# Side-chain requirements of a nanobody against a DUF433 domain-containing protein

A glutamate projects from a helix of the target, a bacterial DUF433 domain-containing protein, and places a negative charge beside an otherwise largely hydrophobic patch. Neighbouring loops add an arginine and a lysine to the site. The binder is a nanobody (VHH), examined here as a ranked series of variants. All structures and outcomes are predictions from computer models, and none has been checked by experiment.

Target sequence: MPARLLYNGSNEDPMPHWQPAAYKEYQWIVADPQLLGGKLAIRGTRLAVSLILECLAGGMTLDDIDQSFDCDFPRQALPEVLKVASEFTDSFHVAA

Starting nanobody: QLQLVETGGGLVKPGGSLRLSCVVSGFTVRGLFMAWVRQAPGKELEWVSTILGVSGRIYYEDSVRGRFTISTDNAKNTLYLQMSSLKPEDTAVYYCARAGVAGDEPTLDYDPWGQGTQVTVSS

Predicted complex (target, then binder):
């Protein structure tokens, strides 16, 4: 069994009524150590922001993304996904 | 209606090659993790390989790495497994399936599944 693909089913879901910590002032982006090891994720799902960006880069539309995952994807999150990516890339510099 | 149909299985000698196909209808393989899983006689299901169609990210079980190649044709909504250097221990029913997602990684939870196609590697 390859370690990268092992599904660790224990404790994948948080305790009832628990809410992950919001990332900065975002409504739909969360960053909480108890969810996906702290990866930036979409509130109400177990989907990483990086996966959504990968789908967009591959040419998927909002409708494609909304229909691709076995969960209720909050379409309102997409502007925040792009905003968060913009912030991270804006802070990147190569040394002169 | 979700449907996955595997074809391309058969009897082959050790060292031989086969190409499996999985035609998918009812959902698009492009934005999903799609997997090949196999079950040898009397054994548990064993994950073989997974691909994310939109980007081509690929995962292989260690025993097939370098011998098997997973791919998609998104225009035909079809998943492939090119198998080469086949061994008797590759003998199994091969299924294609949609894998679940956690974060940016696939899981070993599969739904839906195909009917399977038999691969037999025997001298």
């Amino acid at each position: 069994m390859p370690a990268r693909l092992l599904y660790n089913g224990s404790n994948e879901d948080p305790m009832p009524h628990w809410q992950p910590a919001a990332y900065k002032e975002y409504q739909w982006i969360v960053a909480d150590p108890q969810l996906l090891g702290g990866k930036l994720a979409i509130r109400g799902t177990r989907l990483a922001v990086s996966l959504i960006l990968e789908c967009l880069a591959g040419g998927m539309t909002l409708d494609d993304i909304d229909q691709s995952f076995d969960c209720d994807f909050p379409r309102q999150a997409l502007p925040e996904v792009l905003k968060v990516a913009s912030e991270f890339t804006d802070s990147f510099h190569v040394a002169a | 209606q979700l449907q996955l149909v595997e074809t391309g299985g058969g009897l082959v000698k050790p060292g031989g090659s086969l190409r499996l196909s999985c035609v998918v209808s009812g959902f698009t393989v492009r934005g999903l993790f799609m997997a090949w899983v196999r079950q040898a006689p009397g054994k548990e299901l064993e994950w073989v390989s997974t691909i994310l169609g939109v980007s081509g990210r690929i995962y292989y079980e260690d025993s097939v790495r370098g011998r098997f190649t997973i791919s998609t044709d998104n225009a035909k909504n079809t998943l492939y497994l090119q198998m080469s250097s086949l061994k008797p221990e590759d003998t199994a029913v091969y299924y294609c399936a949609r894998a679940g997602v956690a974060g940016d990684e696939p899981t070993l939870d599969y739904d839906p599944w195909g009917q399977g196609t038999q691969v037999t590697v025997s001298s």

Residues are numbered sequentially along each chain, without an antibody numbering scheme. In the starting model, the binder's CDR1 and CDR2 loops cover the helical surface around that glutamate, Glu54, while CDR3 reaches the target loops bearing Lys39 and Arg46. Every change is made in the binder, and each variant is compared with the template, the best design up to that point. A change is carried forward only if its variant ranks above the template.

## CDR3 and the basic loops of the target

The paired changes D104F and D109K are predicted to be severely damaging. In the template, binder Asp104 forms a salt bridge with target Lys39, hydrogen-bonds to Ser50 and rests against Leu51, whereas binder Asp109 has no consistent partner. The variant cannot be placed reliably on the target. Phenylalanine offers neither the charge nor the hydrogen bonding of aspartate, which makes position 104 the likelier cause, although the changes are not separated.

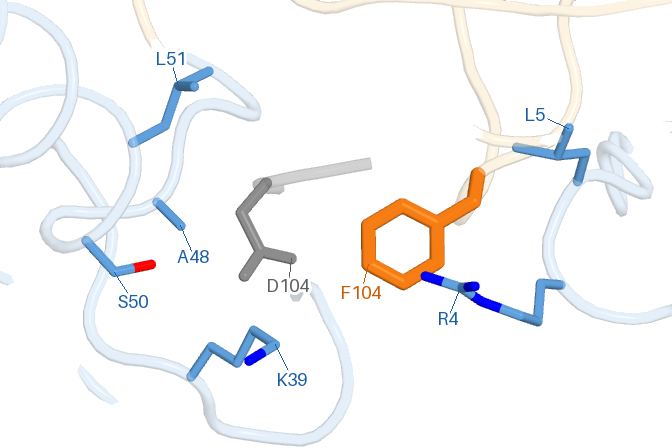
D104F overlaid on the template's pose near target Lys39, Ser50 and Leu51, with the old side chain in gray, the new one in orange and target residues in blue. These views use one predicted model apiece and draw its polar contacts as dashes; the text counts only contacts that most of the models share.

L108S is predicted to be tolerated, ranking about level with the template. Binder Leu108 only grazes target Met1, and the serine makes no lasting contact. Little hydrophobic surface appears to be buried against the target here, so there is little to lose.

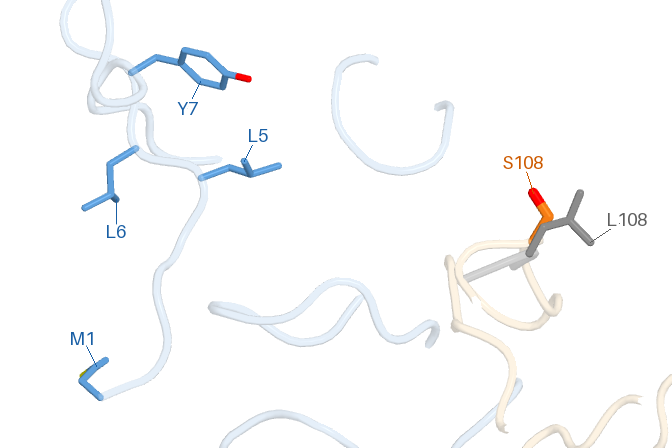
L108S beside target Met1, Leu5, Leu6 and Tyr7.

For G103F, the predicted effect is severely damaging. Binder Gly103 hydrogen-bonds through its backbone to the backbone of target Arg46 and Ala48, and with phenylalanine no dependable binding pose emerges. Such pairing brings the chains close together, probably leaving too little room for an aromatic ring.

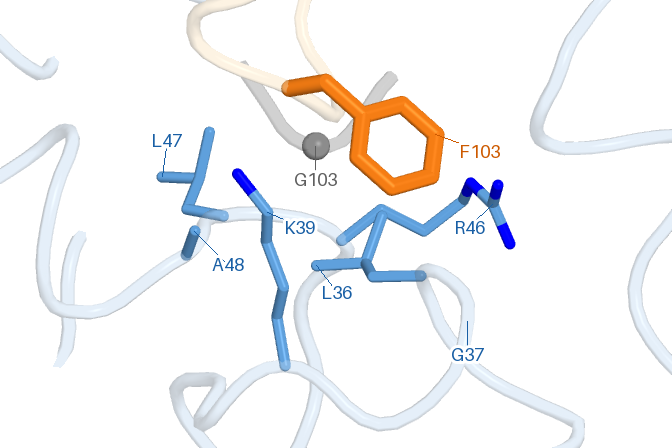
G103F among target Leu36, Lys39, Arg46, Leu47 and Ala48.

## The helical surface and the CDR3 loop

V54L is predicted to be damaging. Binder Val54 sits against target Cys55, Gly58 and Met60, whereas the leucine variant has no well-defined pose. Both side chains are hydrophobic, so the difference presumably lies in shape, with the shorter, β-branched valine fitting this surface better.

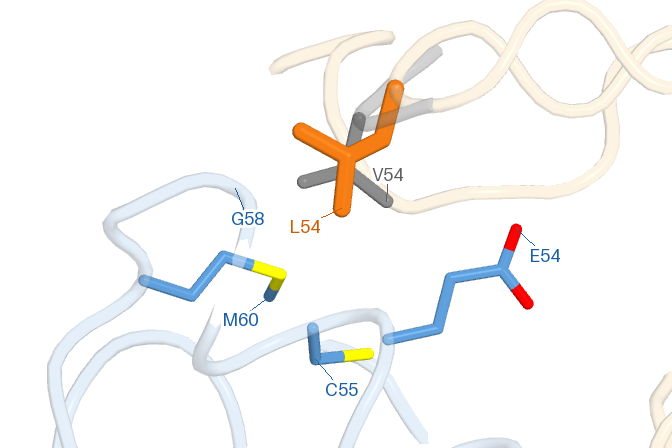
V54L with target Glu54, Cys55, Gly58 and Met60.

The change L108D is predicted to be tolerated, with no real shift in rank. The aspartate exchanges leucine's glancing contact with target Met1 for a salt bridge to target Arg4. An ion pair at the edge of an interface may barely repay the cost of displacing water, which would explain why leucine, serine and aspartate fare alike.

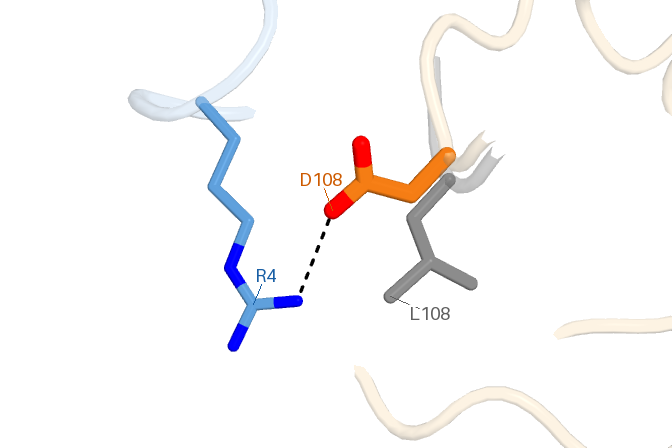
L108D near target Arg4, with the template overlaid on the variant's pose.

P106F is predicted to be highly damaging. Binder Pro106 has no persistent contact with the target, yet the variant loses a credible pose, so direct contacts do not explain the result. Proline restricts the backbone and may help hold CDR3 in its binding shape.

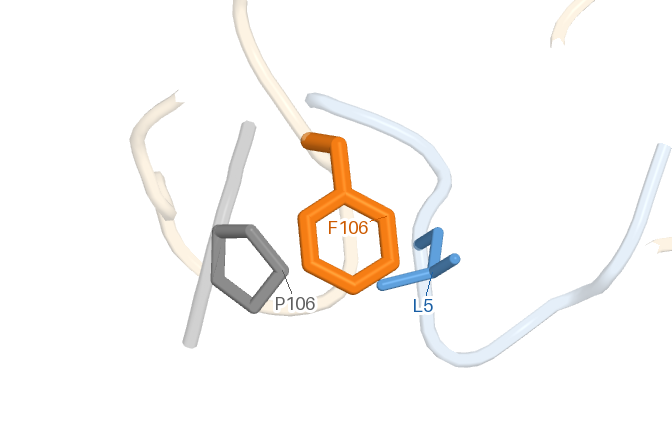
P106F overlaid on the template's pose near target Leu5.

With G103R, the prediction is again severely damaging. The backbone pairing of binder Gly103 with target Arg46 and Ala48 gives way to an uncertain placement. Arginine brings positive charge to a basic region, but neutral phenylalanine is similarly harmful, so bulk or the loss of glycine's backbone freedom is the more economical explanation.

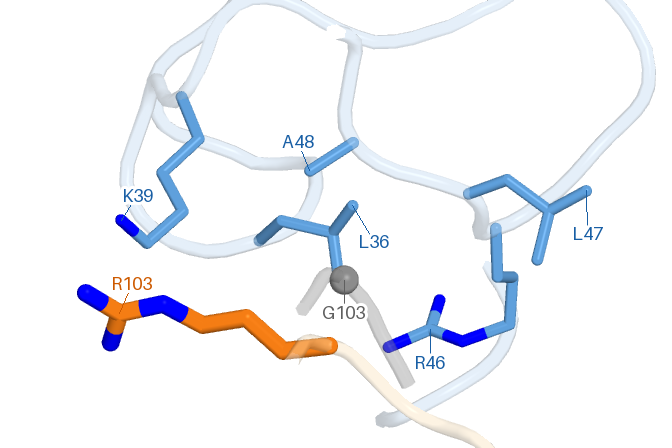
G103R overlaid on the template's pose among target Leu36, Lys39, Arg46 and Ala48.

## Around target Glu54 and Arg46

R57Y is predicted to be strongly damaging. Binder Arg57 lies against target Glu54 and forms a salt bridge with it, while the tyrosine variant yields no trustworthy complex. A neutral ring cannot balance the glutamate's charge, which probably contributes to the loss.

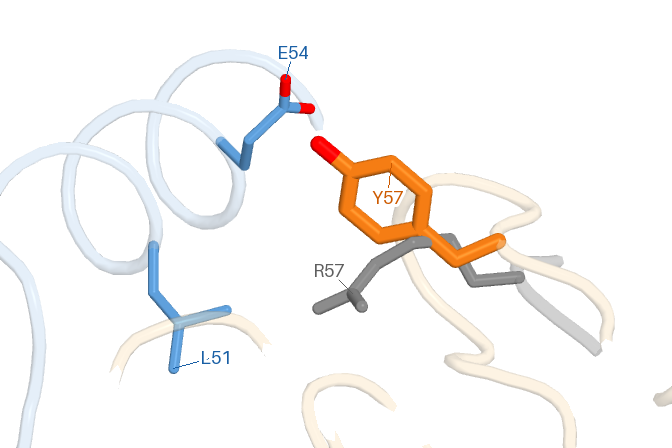
R57Y beside target Leu51 and Glu54.

A102D is predicted to be advantageous. Binder Ala102 only brushes target Leu36 and Arg46, whereas the aspartate forms a salt bridge with Arg46. The adjacent binder Gly103 already pairs with the backbone of that arginine, so the new bridge plausibly reinforces an existing anchor. This variant becomes the template.

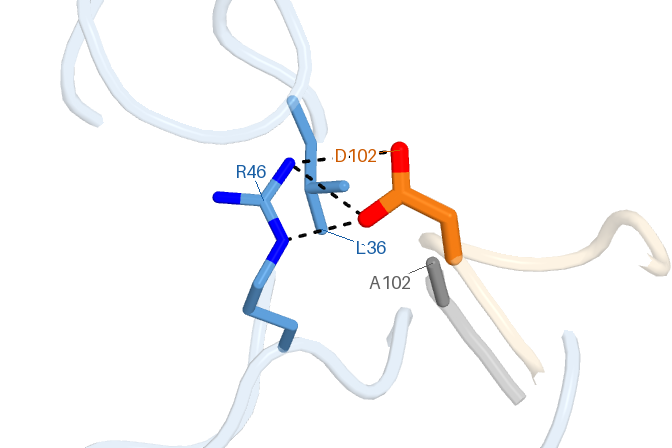
A102D with target Leu36 and Arg46.

Together, G31K and V101F are predicted to be severely damaging. Binder Gly31 lies just within reach of target Cys55, Met60, Ser68 and Phe69, and binder Val101 rests on target Leu47. With both enlarged, the model finds no reliable pose. Either side chain could crowd the interface, and the pair does not reveal which.

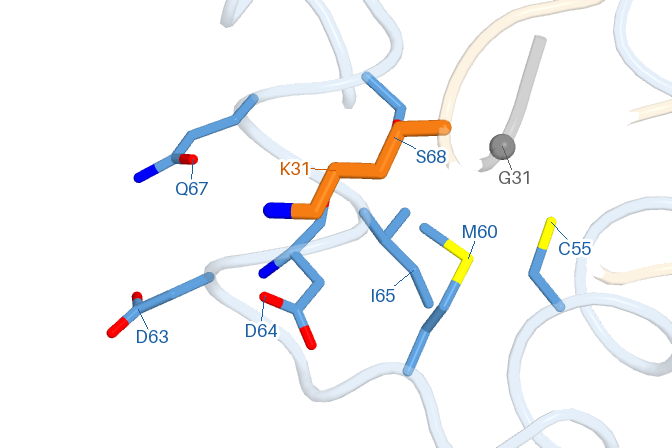
G31K overlaid on the template's pose near target Cys55, Met60, Asp64 and Ser68.

The predicted effect of R57W is damaging. Tryptophan lies against target Leu51 and Glu54 but gives up arginine's salt bridge to the latter. Binder Leu52 and Ser55 also lose their contacts with that glutamate, and binder Val101 leaves target Leu47, although binder Asp104 gains contact with target Ala48. With tyrosine also unfavourable, aromatic packing seems a poor substitute for positive charge here.

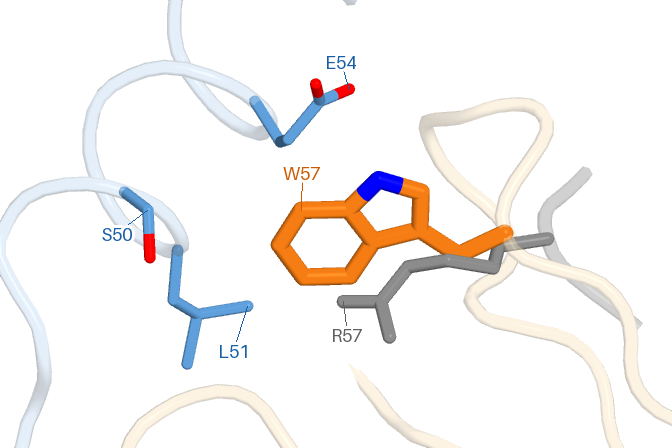
R57W with target Ser50, Leu51 and Glu54.

Combining G103K with D109F is predicted to be severely damaging. In the template, binder Gly103 pairs with the target backbone and binder Asp109 has no stable contact; the variant's placement is unresolved. The other large residues tried at position 103 suggest that lysine could suffice to cause this, though a contribution from D109F cannot be excluded.

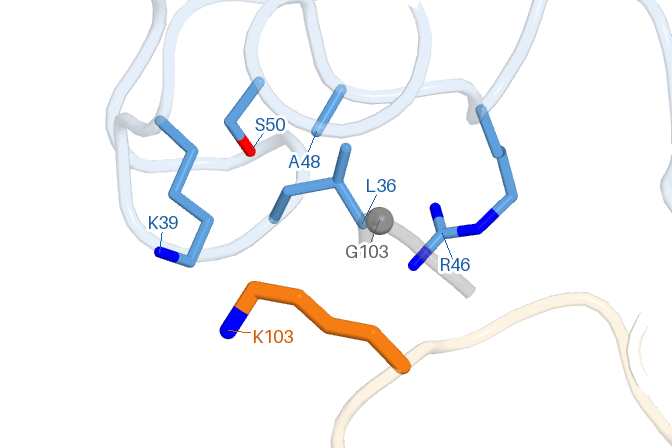
G103K overlaid on the template's pose among target Leu36, Lys39, Arg46, Ala48 and Ser50.

D102S is predicted to be damaging. Serine still reaches target Arg46, but through a hydrogen bond in place of the salt bridge, and added packing of binder Asp104 against target Leu51 does not compensate. Since both alanine and serine rank below aspartate, the negative charge appears to matter.

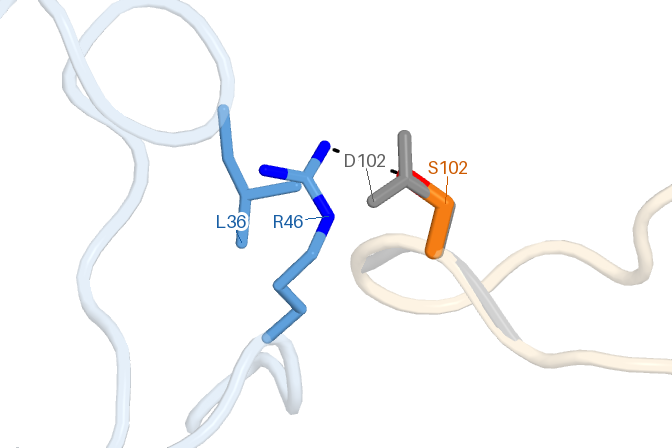
D102S near target Leu36 and Arg46, with the template overlaid on the variant's pose.

The variant carrying D102R and D109I is predicted to be highly damaging to the interface. It removes the acidic partner of target Arg46 and has no convincing pose. Repulsion between the arginines is a reasonable inference, since binder Asp109 has no regular target contact to lose, but neither change is tested alone.

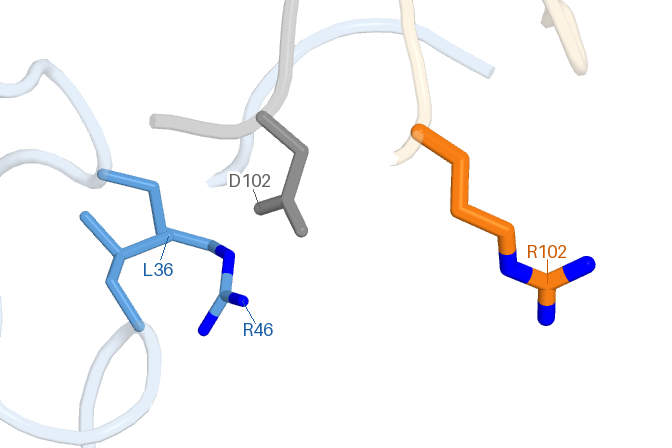
D102R overlaid on the template's pose near target Leu36 and Arg46.

## The surface around target Cys55, Met60 and Phe69

L52F and Y110F are jointly predicted to be advantageous. Where binder Leu52 meets only target Glu54, Phe52 spreads across Leu51, Glu54, Cys55 and Phe69. Binder Tyr110 has no steady partner, and Phe110 merely skims target Pro2. Broader hydrophobic coverage at position 52 is the more plausible source of the gain, although no variant isolates it.

The pose also moves. The backbone of binder Gly31 now hydrogen-bonds to target Ser68, binder Arg57 and Trp113 settle against target Glu54 and Met1 respectively, and binder Val101 parts from target Leu47. Both changes join A102D in the template.

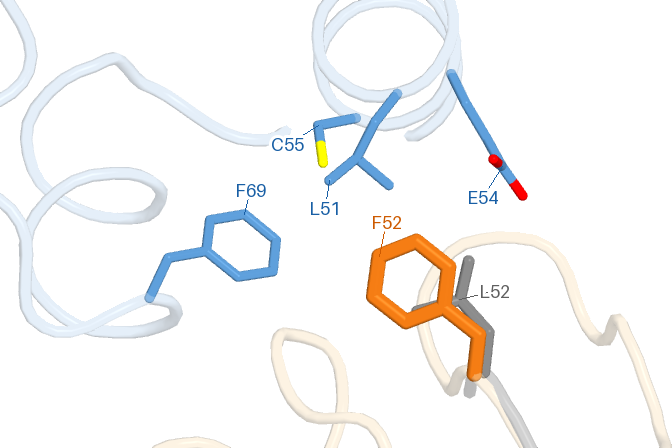
L52F among target Leu51, Glu54, Cys55 and Phe69, with the earlier binder overlaid on the new pose.

For G31N, the prediction is advantageous. Asparagine keeps the backbone hydrogen bond to target Ser68 and adds packing against target Met60. The pose shifts again, at the expense of a salt bridge between binder Arg30 and target Asp64 and of the contact between binder Trp113 and target Met1. A modest side chain may fill space that glycine leaves empty, and the change is carried forward.

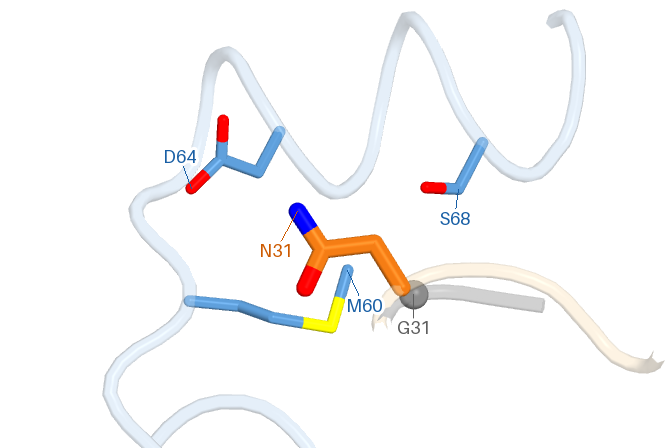
G31N with target Met60, Asp64 and Ser68.

## The CDR3 backbone and its flanks

D102T with G103A is predicted to be severely damaging. Binder Ala103 retains the backbone bonds to target Arg46 and Ala48 and touches Leu36, so a methyl group can apparently be fitted in. Binder Thr102, however, loses the salt bridge and only grazes target Leu36 and Arg46, while binder Val54 withdraws from target Cys55. Lost charge and strain at the alanine may both contribute.

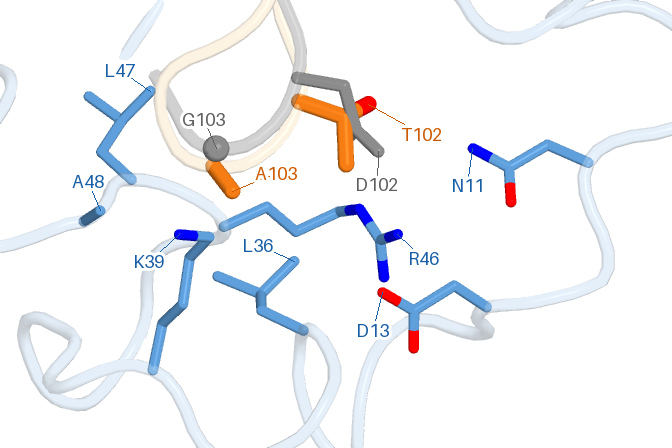
G103A and D102T near target Leu36, Lys39, Arg46, Leu47 and Ala48.

The pair V101L and G103V is predicted to be strongly damaging. Binder Leu101 rests on target Phe69 as valine does, but binder Val103 loses the backbone pairing and scarcely reaches target Lys39. In the altered pose, binder Asp102 is parted from target Arg46 and binder Asp104 from target Ser50 and Leu51, while the backbone of binder Gly26 gains a hydrogen bond to target Gln67. The pattern suggests, without proving, that a branched residue at 103 dislodges its acidic neighbours.

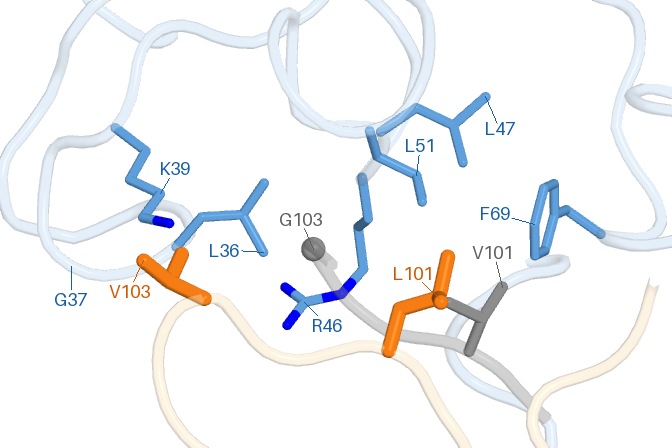
V101L and G103V with target Lys39, Arg46, Leu47, Leu51 and Phe69.

D109E is predicted to be tolerated, leaving the rank essentially unchanged. A marginal contact with target Tyr7 becomes an equally marginal one with Asn11, and binder Val54 and Arg57 lose packing against target Cys55 and Glu54 at no evident cost. The conserved charge and peripheral position may explain this indifference. The template keeps its aspartate.

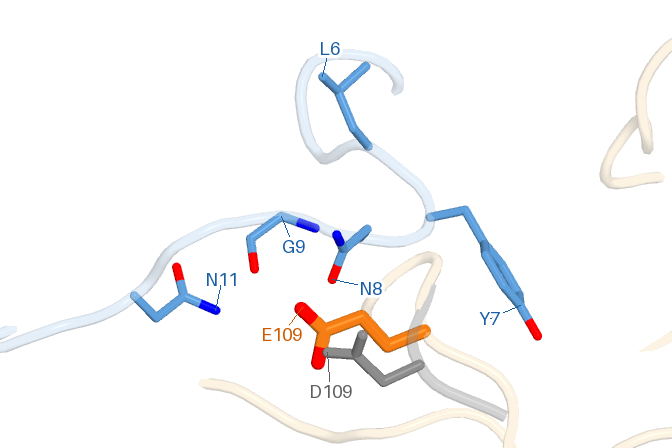
D109E beside target Tyr7, Asn8 and Asn11.

## The interface as a whole

The best design of the series carries G31N, L52F, A102D and Y110F. It ranks far above the starting nanobody, and its interface is predicted with confidence.

Final nanobody: QLQLVETGGGLVKPGGSLRLSCVVSGFTVRNLFMAWVRQAPGKELEWVSTIFGVSGRIYYEDSVRGRFTISTDNAKNTLYLQMSSLKPEDTAVYYCARAGVDGDEPTLDFDPWGQGTQVTVSS

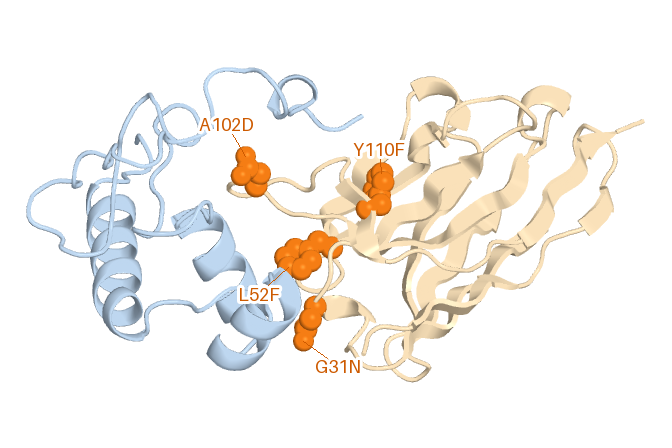
The final complex, with the target in pale blue, the binder in pale orange and the side chains that differ from the start as orange spheres.

The predictions favour an Asp102–Gly103–Asp104 segment in the binder's CDR3. Its acids pair with target Arg46 and Lys39, while the glycine lies against the backbone of target Arg46 and Ala48. In CDR2, they favour a positive Arg57 facing target Glu54, accompanied by a hydrogen bond from binder Ser55, and a compact Val54 against target Cys55, Gly58 and Met60.

The hydrophobic surface formed by target Leu51, Cys55 and Phe69 is covered in the best model by binder Phe33, Phe52 and Val101. Binder Asn31 suits the space between target Met60 and Ser68, and binder Arg98, which is not varied, pairs with target Asp70. Binder position 108 accepts hydrophobic, polar and acidic side chains alike.

The changes to avoid, according to these predictions, are bulk at binder position 103, loss of negative charge at 102 and probably 104, aromatic replacements for Arg57 or Pro106, and the longer leucine at 54.